# Editing a nanobody against archaeal ribosomal protein uS10

The target is the small ribosomal subunit protein uS10 from Archaea.

Target sequence: MKSYIKIRLEADNPEELQYVIDQIMQVAQAYNMKVVGPVPLPTKELKIVTRRTPCGDGSDTYETWRKRIRKRYITIYGDDKSIRNLLKIKVPPTVYIKIKMGQNKAK

Starting nanobody, numbered sequentially along its chain: EVQLVESGGGLVQAGGSLGLSCSASGLIFSRNSMGWYRQAPGKQREFVARIYSSGRTYYADTVKGRFTISRDNAKNTVYLQMNSLKPEDTAVYYCSSVTSDWAEYWGQGTLVTVSS

All structures and binding effects described here are computed predictions, and none has been measured.

## CDR2 and the target's helix

Does Y58L raise the binder's predicted binding? No, it lowers it sharply. In the starting design, this CDR2 tyrosine lies against Y19, D22 and Q23 on a target helix. The leucine variant has no reliable pose, so its contacts are unknown, but a smaller side chain may cover this surface less well than a flat ring does. The starting sequence remains the working design.

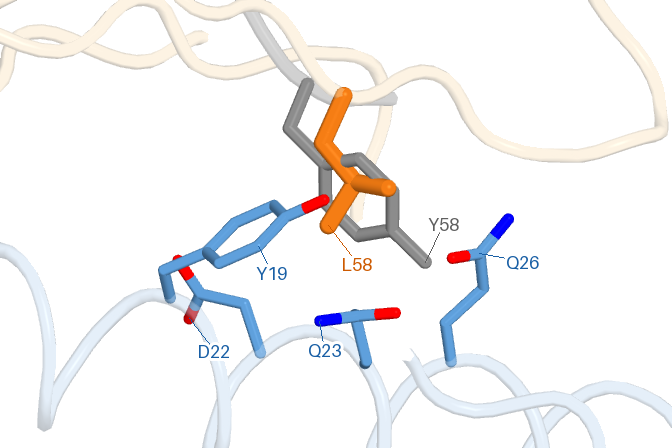
Y58L beside target Y19, D22, Q23 and Q26, with the old side chain in gray, the new one in orange and target residues in blue. Throughout, dashed lines are the polar contacts of just the one model drawn; the description keeps to bonds found in a majority of the models.

Is the modelled effect of R50D/D101N on affinity positive, negative or null? Strongly negative, and both edits are dropped. R50 in CDR2 rests against target Q18 and D22 and forms a salt bridge with D22, while D101 in CDR3 only grazes target R70. The variant cannot be placed with confidence. Putting a negative charge opposite D22 is the likelier cause, though this trial does not separate the edits.

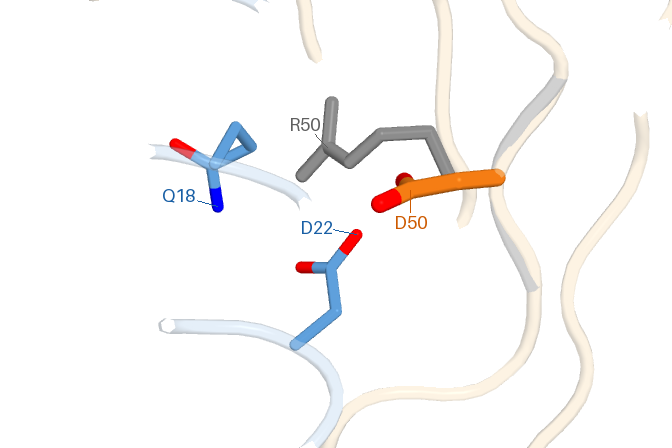
R50D, overlaid on the earlier design's pose, near target Q18 and D22.

## CDR3 position 102, with CDR1 and CDR2

If R31K/W102N were the only difference from the working design, would predicted binding stay the same? No, it would increase, and both edits are carried forward. In CDR1, position 31 just brushes target E15 as either arginine or lysine. In CDR3, W102 lies across target A11 to P14, L17 and R70. N102 instead sits against the target strand at R70 and R72, hydrogen bonding to R72 and to the backbone of K71.

Binder S100 also gains a backbone hydrogen bond to target R70, while binder S33 loses contact with target E15. A small amide that pairs with the strand plausibly explains the gain, but neither edit is tested alone here.

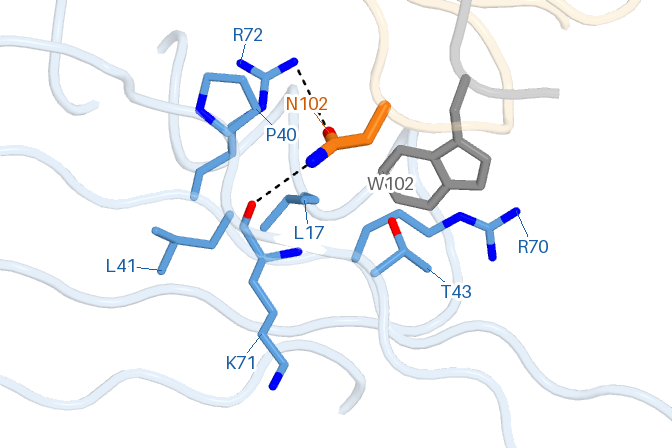
W102N among target L17, P40, R70, K71 and R72.

How does Y52R/N102S stack up against the working design on predicted binding? Far behind it. Y52 in CDR2 lies against target E15 and Y19 and hydrogen bonds to D22, while N102 holds the strand. Arginine might seem suited to the nearby acids, but it lacks the ring, and serine is shorter than asparagine. With no trustworthy pose for the variant, the loss cannot be divided between them.

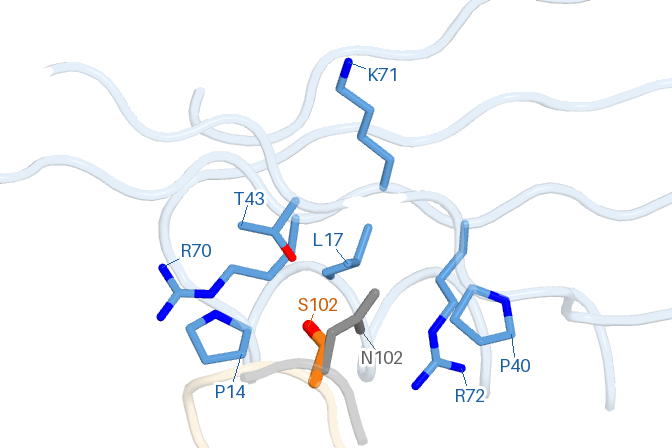
N102S, overlaid on the earlier design's pose, near target L17, R70, K71 and R72.

Does Y52L/N102F improve modelled binding? No, it weakens it greatly, and no dependable pose emerges. Both new side chains are nonpolar. Leucine cannot reproduce the hydrogen bond from Y52 to target D22, and phenylalanine cannot make the side-chain hydrogen bonds that asparagine offers the target strand. Either loss could be responsible.

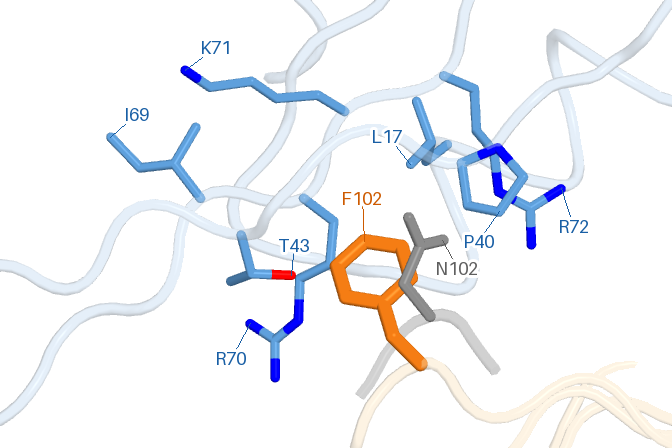
N102F, overlaid on the earlier design's pose, near target L17, R70, K71 and R72.

## Along the helix face

Is the predicted effect of Y58L positive, negative or null in a design that carries K31 and N102? Strongly negative again, this time with a pose to inspect. Leucine still touches target D22 and Q23 but loses Y19, which binder R56 now lies against.

The binder's framework contacts shift too. Y59 gains a backbone hydrogen bond to target Q26, but Q44 loses its bond to the backbone of target V35, F47 leaves target D22, and D61 no longer rests against Q26. The tyrosine seems to help seat this whole side of the binder.

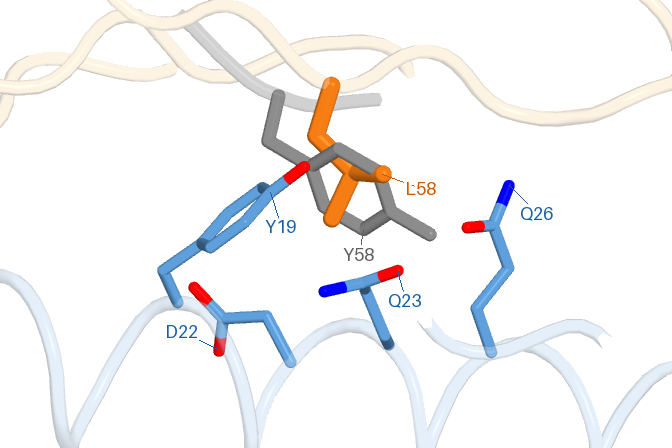
Y58L beside target Y19, D22, Q23 and Q26.

With Y52L as the only change, would computed binding hold steady? No, it would fall steeply. This trial isolates position 52 and shows that leucine there is enough to leave the complex without a reliable pose, even with N102 intact. Tyrosine probably suits the site because its ring meets target E15 and Y19 while its hydroxyl can reach D22.

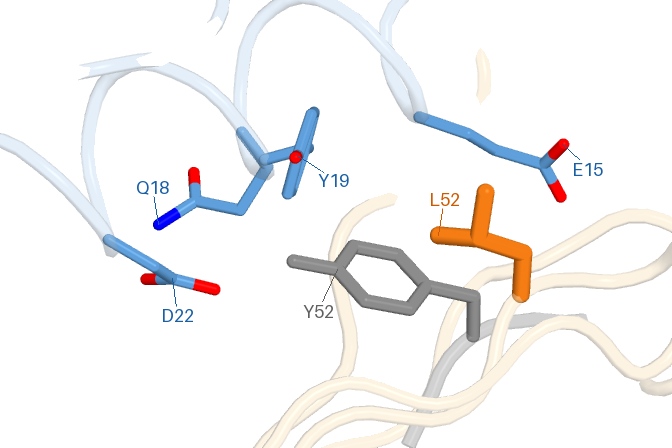
Y52L beside target E15, Q18, Y19 and D22.

How does Y52G/N102A compare with the working design in predicted binding? It trails by a wide margin. Glycine removes the side chain that meets target E15, Y19 and D22, and alanine removes the amide facing target K71 and R72. The variant's placement is uncertain, and because both parts of the interface are stripped together, neither edit can take all the blame.

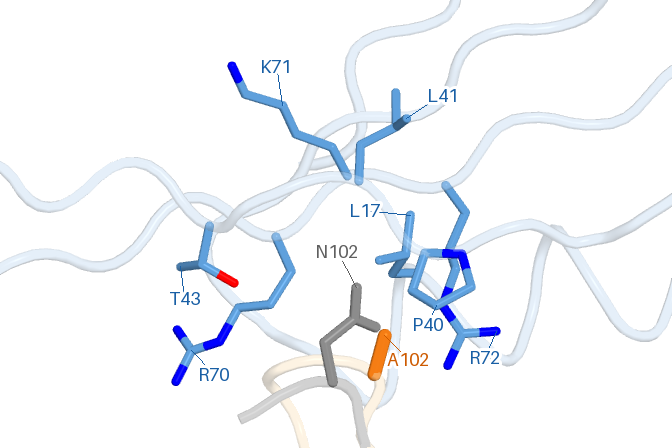
N102A, overlaid on the earlier design's pose, near target L17, R70, K71 and R72.

Does R50Q strengthen predicted binding? No, it weakens it severely and leaves the pose unresolved. Glutamine is polar and fairly long, but it is neutral and cannot keep the salt bridge from R50 to target D22. Together with the earlier variant carrying R50D, this suggests that avoiding repulsion is not enough, and that the site needs arginine's positive charge, its reach or both.

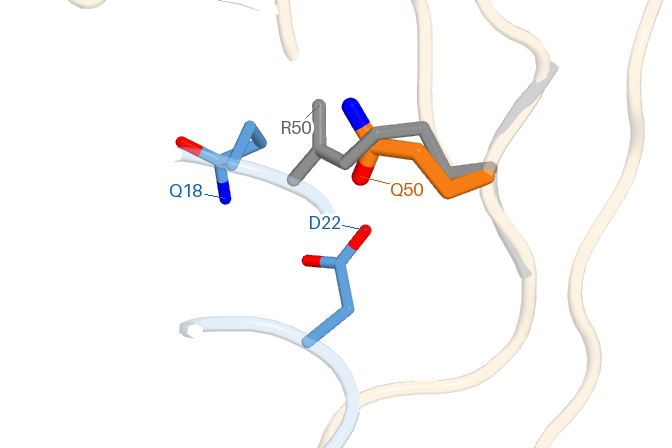
R50Q, overlaid on the earlier design's pose, near target Q18 and D22.

## CDR3 and the target's strand

Is the expected effect of V98P/S100V on affinity positive, negative or null? Heavily negative. In the working design, V98 makes only glancing contact with target Q18 and R72, and S100 hydrogen bonds through its backbone to target R70. The variant gives no reliable pose. Proline restricts the backbone and valine branches close to it, so either might disturb the loop's shape, but the lost side-chain contacts alone explain little.

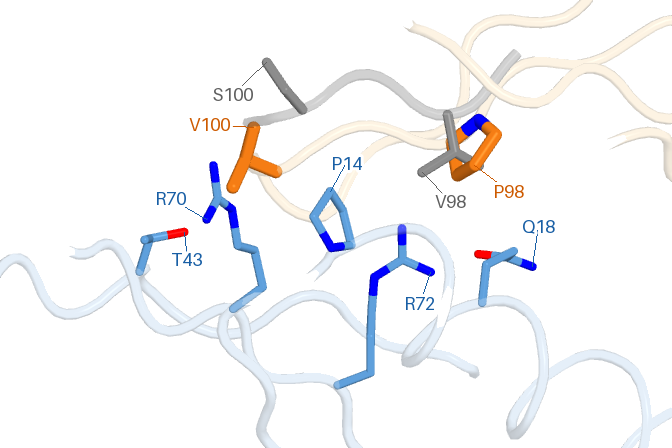
V98P/S100V, overlaid on the earlier design's pose, near target P14, Q18, R70 and R72.

If S100R were the sole difference, would predicted binding remain the same? Yes, roughly, and serine stays. R100 makes the same backbone hydrogen bond to target R70 as S100 does. Because the bond uses the binder's main chain, even a much larger, charged side chain can apparently leave it undisturbed.

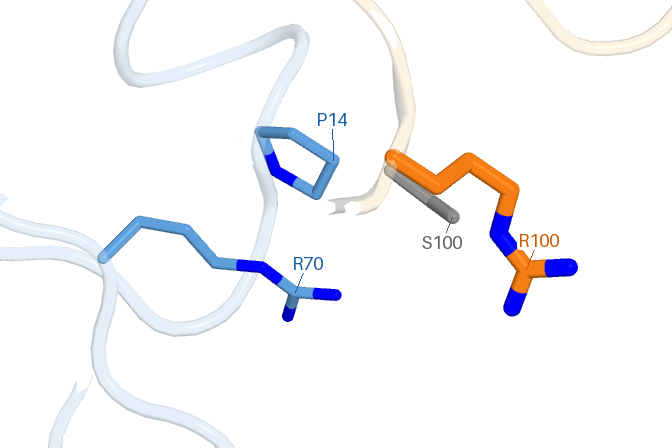
S100R beside target P14 and R70.

Where does E104D stand against the working design on modelled binding? Ahead of it, so D104 is kept. E104 in CDR3 hardly reaches target R72, whereas D104 forms a salt bridge with it. The charge is unchanged and the side chain is one carbon shorter, so the gain probably comes from better placement of the carboxylate.

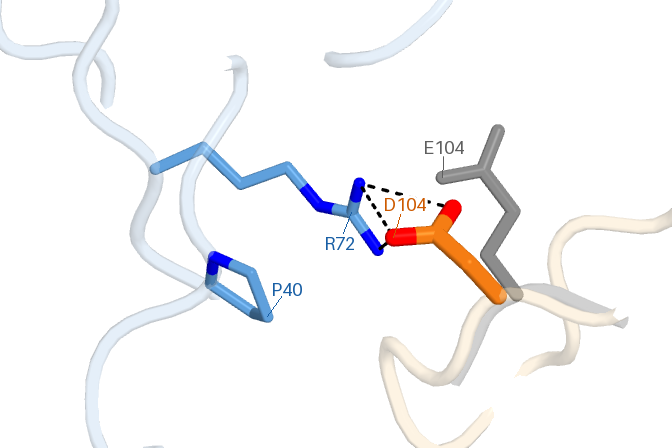
E104D beside target P40 and R72.

## CDR2 and CDR3 across the helix and strand

Does Y58T raise computed binding? No, it lowers it. Threonine keeps the contact with target Y19 but gives up D22 and Q23. Binder S33 now meets target E15 and binder F47 meets target Q26, while binder D61 stops resting against Q26. Threonine retains a hydroxyl but seems too short to span the helix face as tyrosine does.

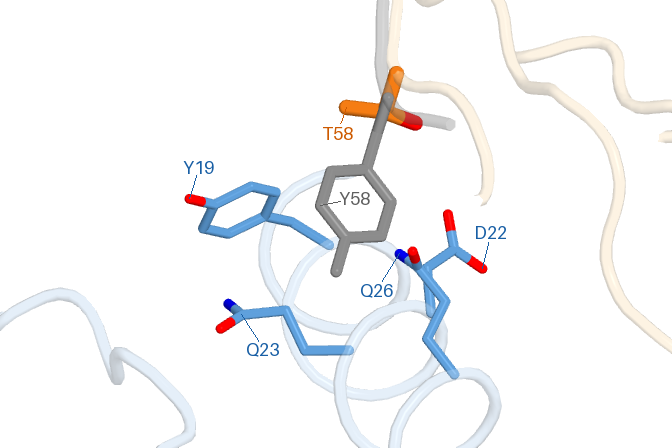
Y58T beside target Y19, D22, Q23 and Q26.

Is the predicted effect of N102F alone positive, negative or null? Strongly negative. Phenylalanine spreads over target D12 to P14, L17, R70 and R72, much as the original tryptophan did, and binder S33 regains target E15. However, the hydrogen bonds from position 102 to target K71 and R72 disappear, as does the bond from binder S100 to target R70. Polar pairing with the strand appears to be worth more here than broad contact from a ring.

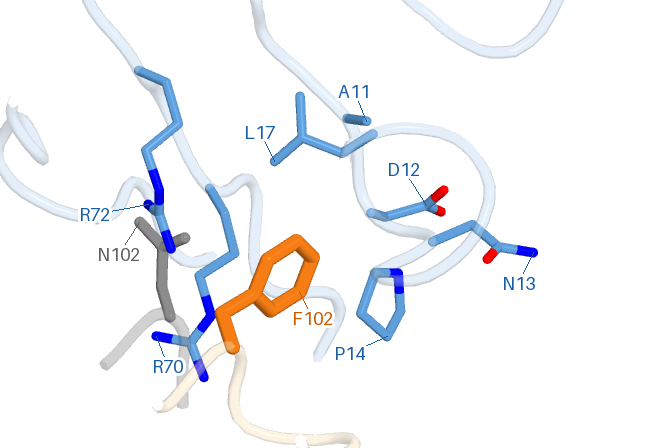
N102F among target D12, N13, P14, L17, R70 and R72.

Would predicted binding be unchanged if S53A were the only edit? No, it would rise, and A53 joins the working design. S53 in CDR2 hydrogen bonds to target E15 through both backbone and side chain, while alanine scarcely touches it. Binder S54 takes over those bonds, and binder R56 gains a salt bridge to E15. Removing the hydroxyl seems to free the glutamate for better partners, so a lost hydrogen bond need not be a net loss.

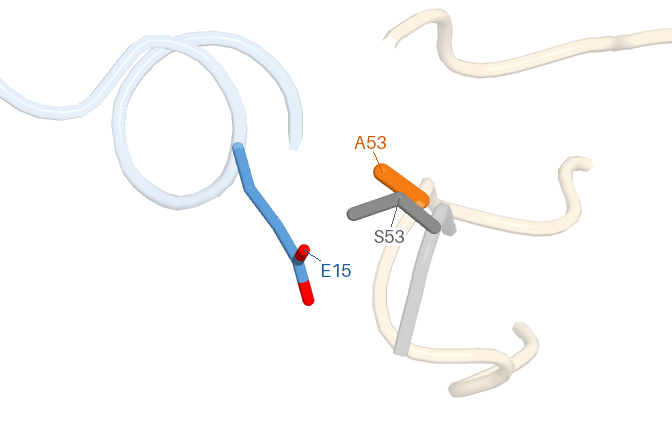
S53A beside target E15.

How does Y52L/N102W fare against the working design on expected binding? It falls far behind, with no convincing pose. Y52 by now lies against target E15, Q18 and Y19 and still bonds to D22, and N102 still bonds to target K71 and R72. Leucine at 52 is already predicted to be costly alone, so this trial cannot show what restoring tryptophan does by itself.

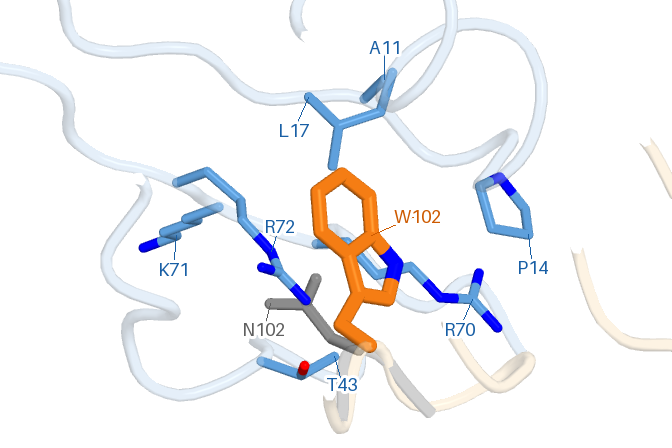
N102W, overlaid on the earlier design's pose, near target P14, L17, R70, K71 and R72.

Does S100T improve predicted binding? No, binding is about flat, and the edit is not kept. Threonine preserves the backbone hydrogen bond to target R70, as arginine does. Since threonine is branched like valine, this hints that proline is the greater problem in V98P/S100V, although neither of those edits is tried alone.

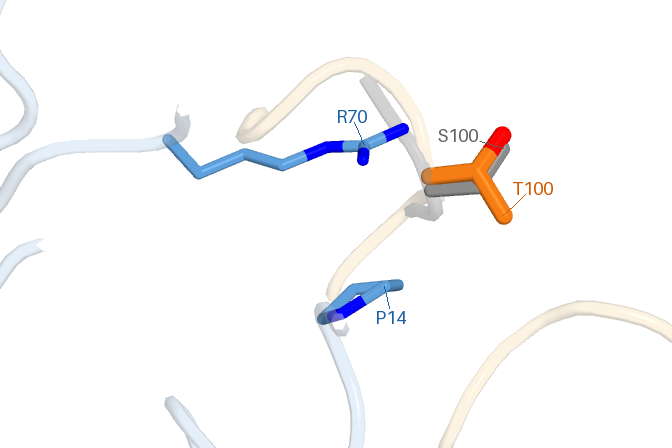
S100T beside target P14 and R70.

Is the modelled effect of Y58W positive, negative or null? Strongly negative, so tyrosine stays. Both rings lie against target Y19, D22, Q23 and Q26, and the contacts therefore do not explain the drop. With leucine and threonine also predicted to bind worse, the site may depend on tyrosine's particular size and shape.

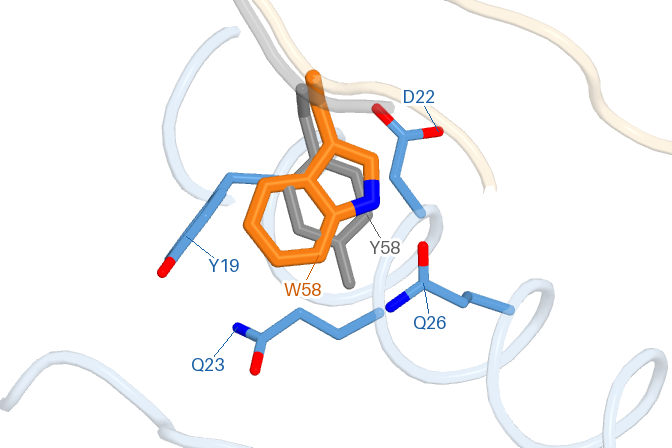
Y58W beside target Y19, D22, Q23 and Q26.

## The whole interface

The best design overall carries R31K/S53A/W102N/E104D. It has a confidently modelled interface and is predicted to bind far better than the starting nanobody.

Final sequence: EVQLVESGGGLVQAGGSLGLSCSASGLIFSKNSMGWYRQAPGKQREFVARIYASGRTYYADTVKGRFTISRDNAKNTVYLQMNSLKPEDTAVYYCSSVTSDNADYWGQGTLVTVSS

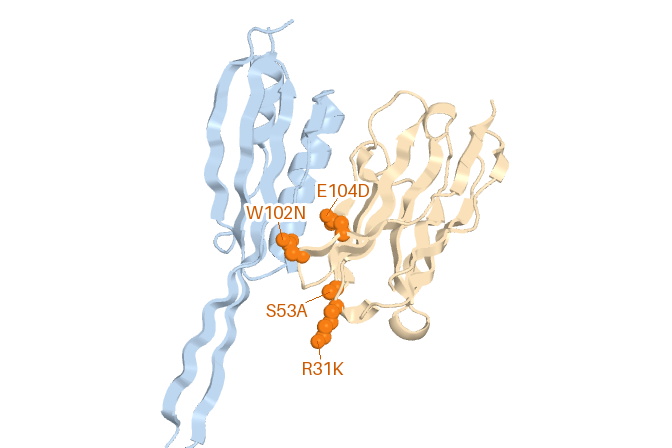
The final complex, with the target in pale blue, the binder in pale orange and side chains that differ from the start as orange spheres.

What does this target want from a binder? On its helix, the predictions favor arginine at binder position 50 to pair with target D22, and tyrosines at 52 and 58 to cover the face from target E15 to Q26. They favor alanine over serine at 53, leaving binder S54 to hydrogen bond with target E15 and binder R56 to form salt bridges with E15 and E16. The binder's framework extends the interface, with Q44 bonding to the backbone of target M33 and V35, E46 and F47 meeting target Q29, and D61 bonding to target Q26, though no trial edits these positions.

On the target's strand, the predictions favor asparagine at binder 102 for hydrogen bonds to K71 and R72, and aspartate at 104 for a salt bridge to R72. Binder position 100 bonds through its backbone and accepts serine, threonine or arginine about equally. The predictions argue against removing the positive charge at 50, replacing either tyrosine, putting a bulky aromatic at 102, or combining proline at 98 with valine at 100.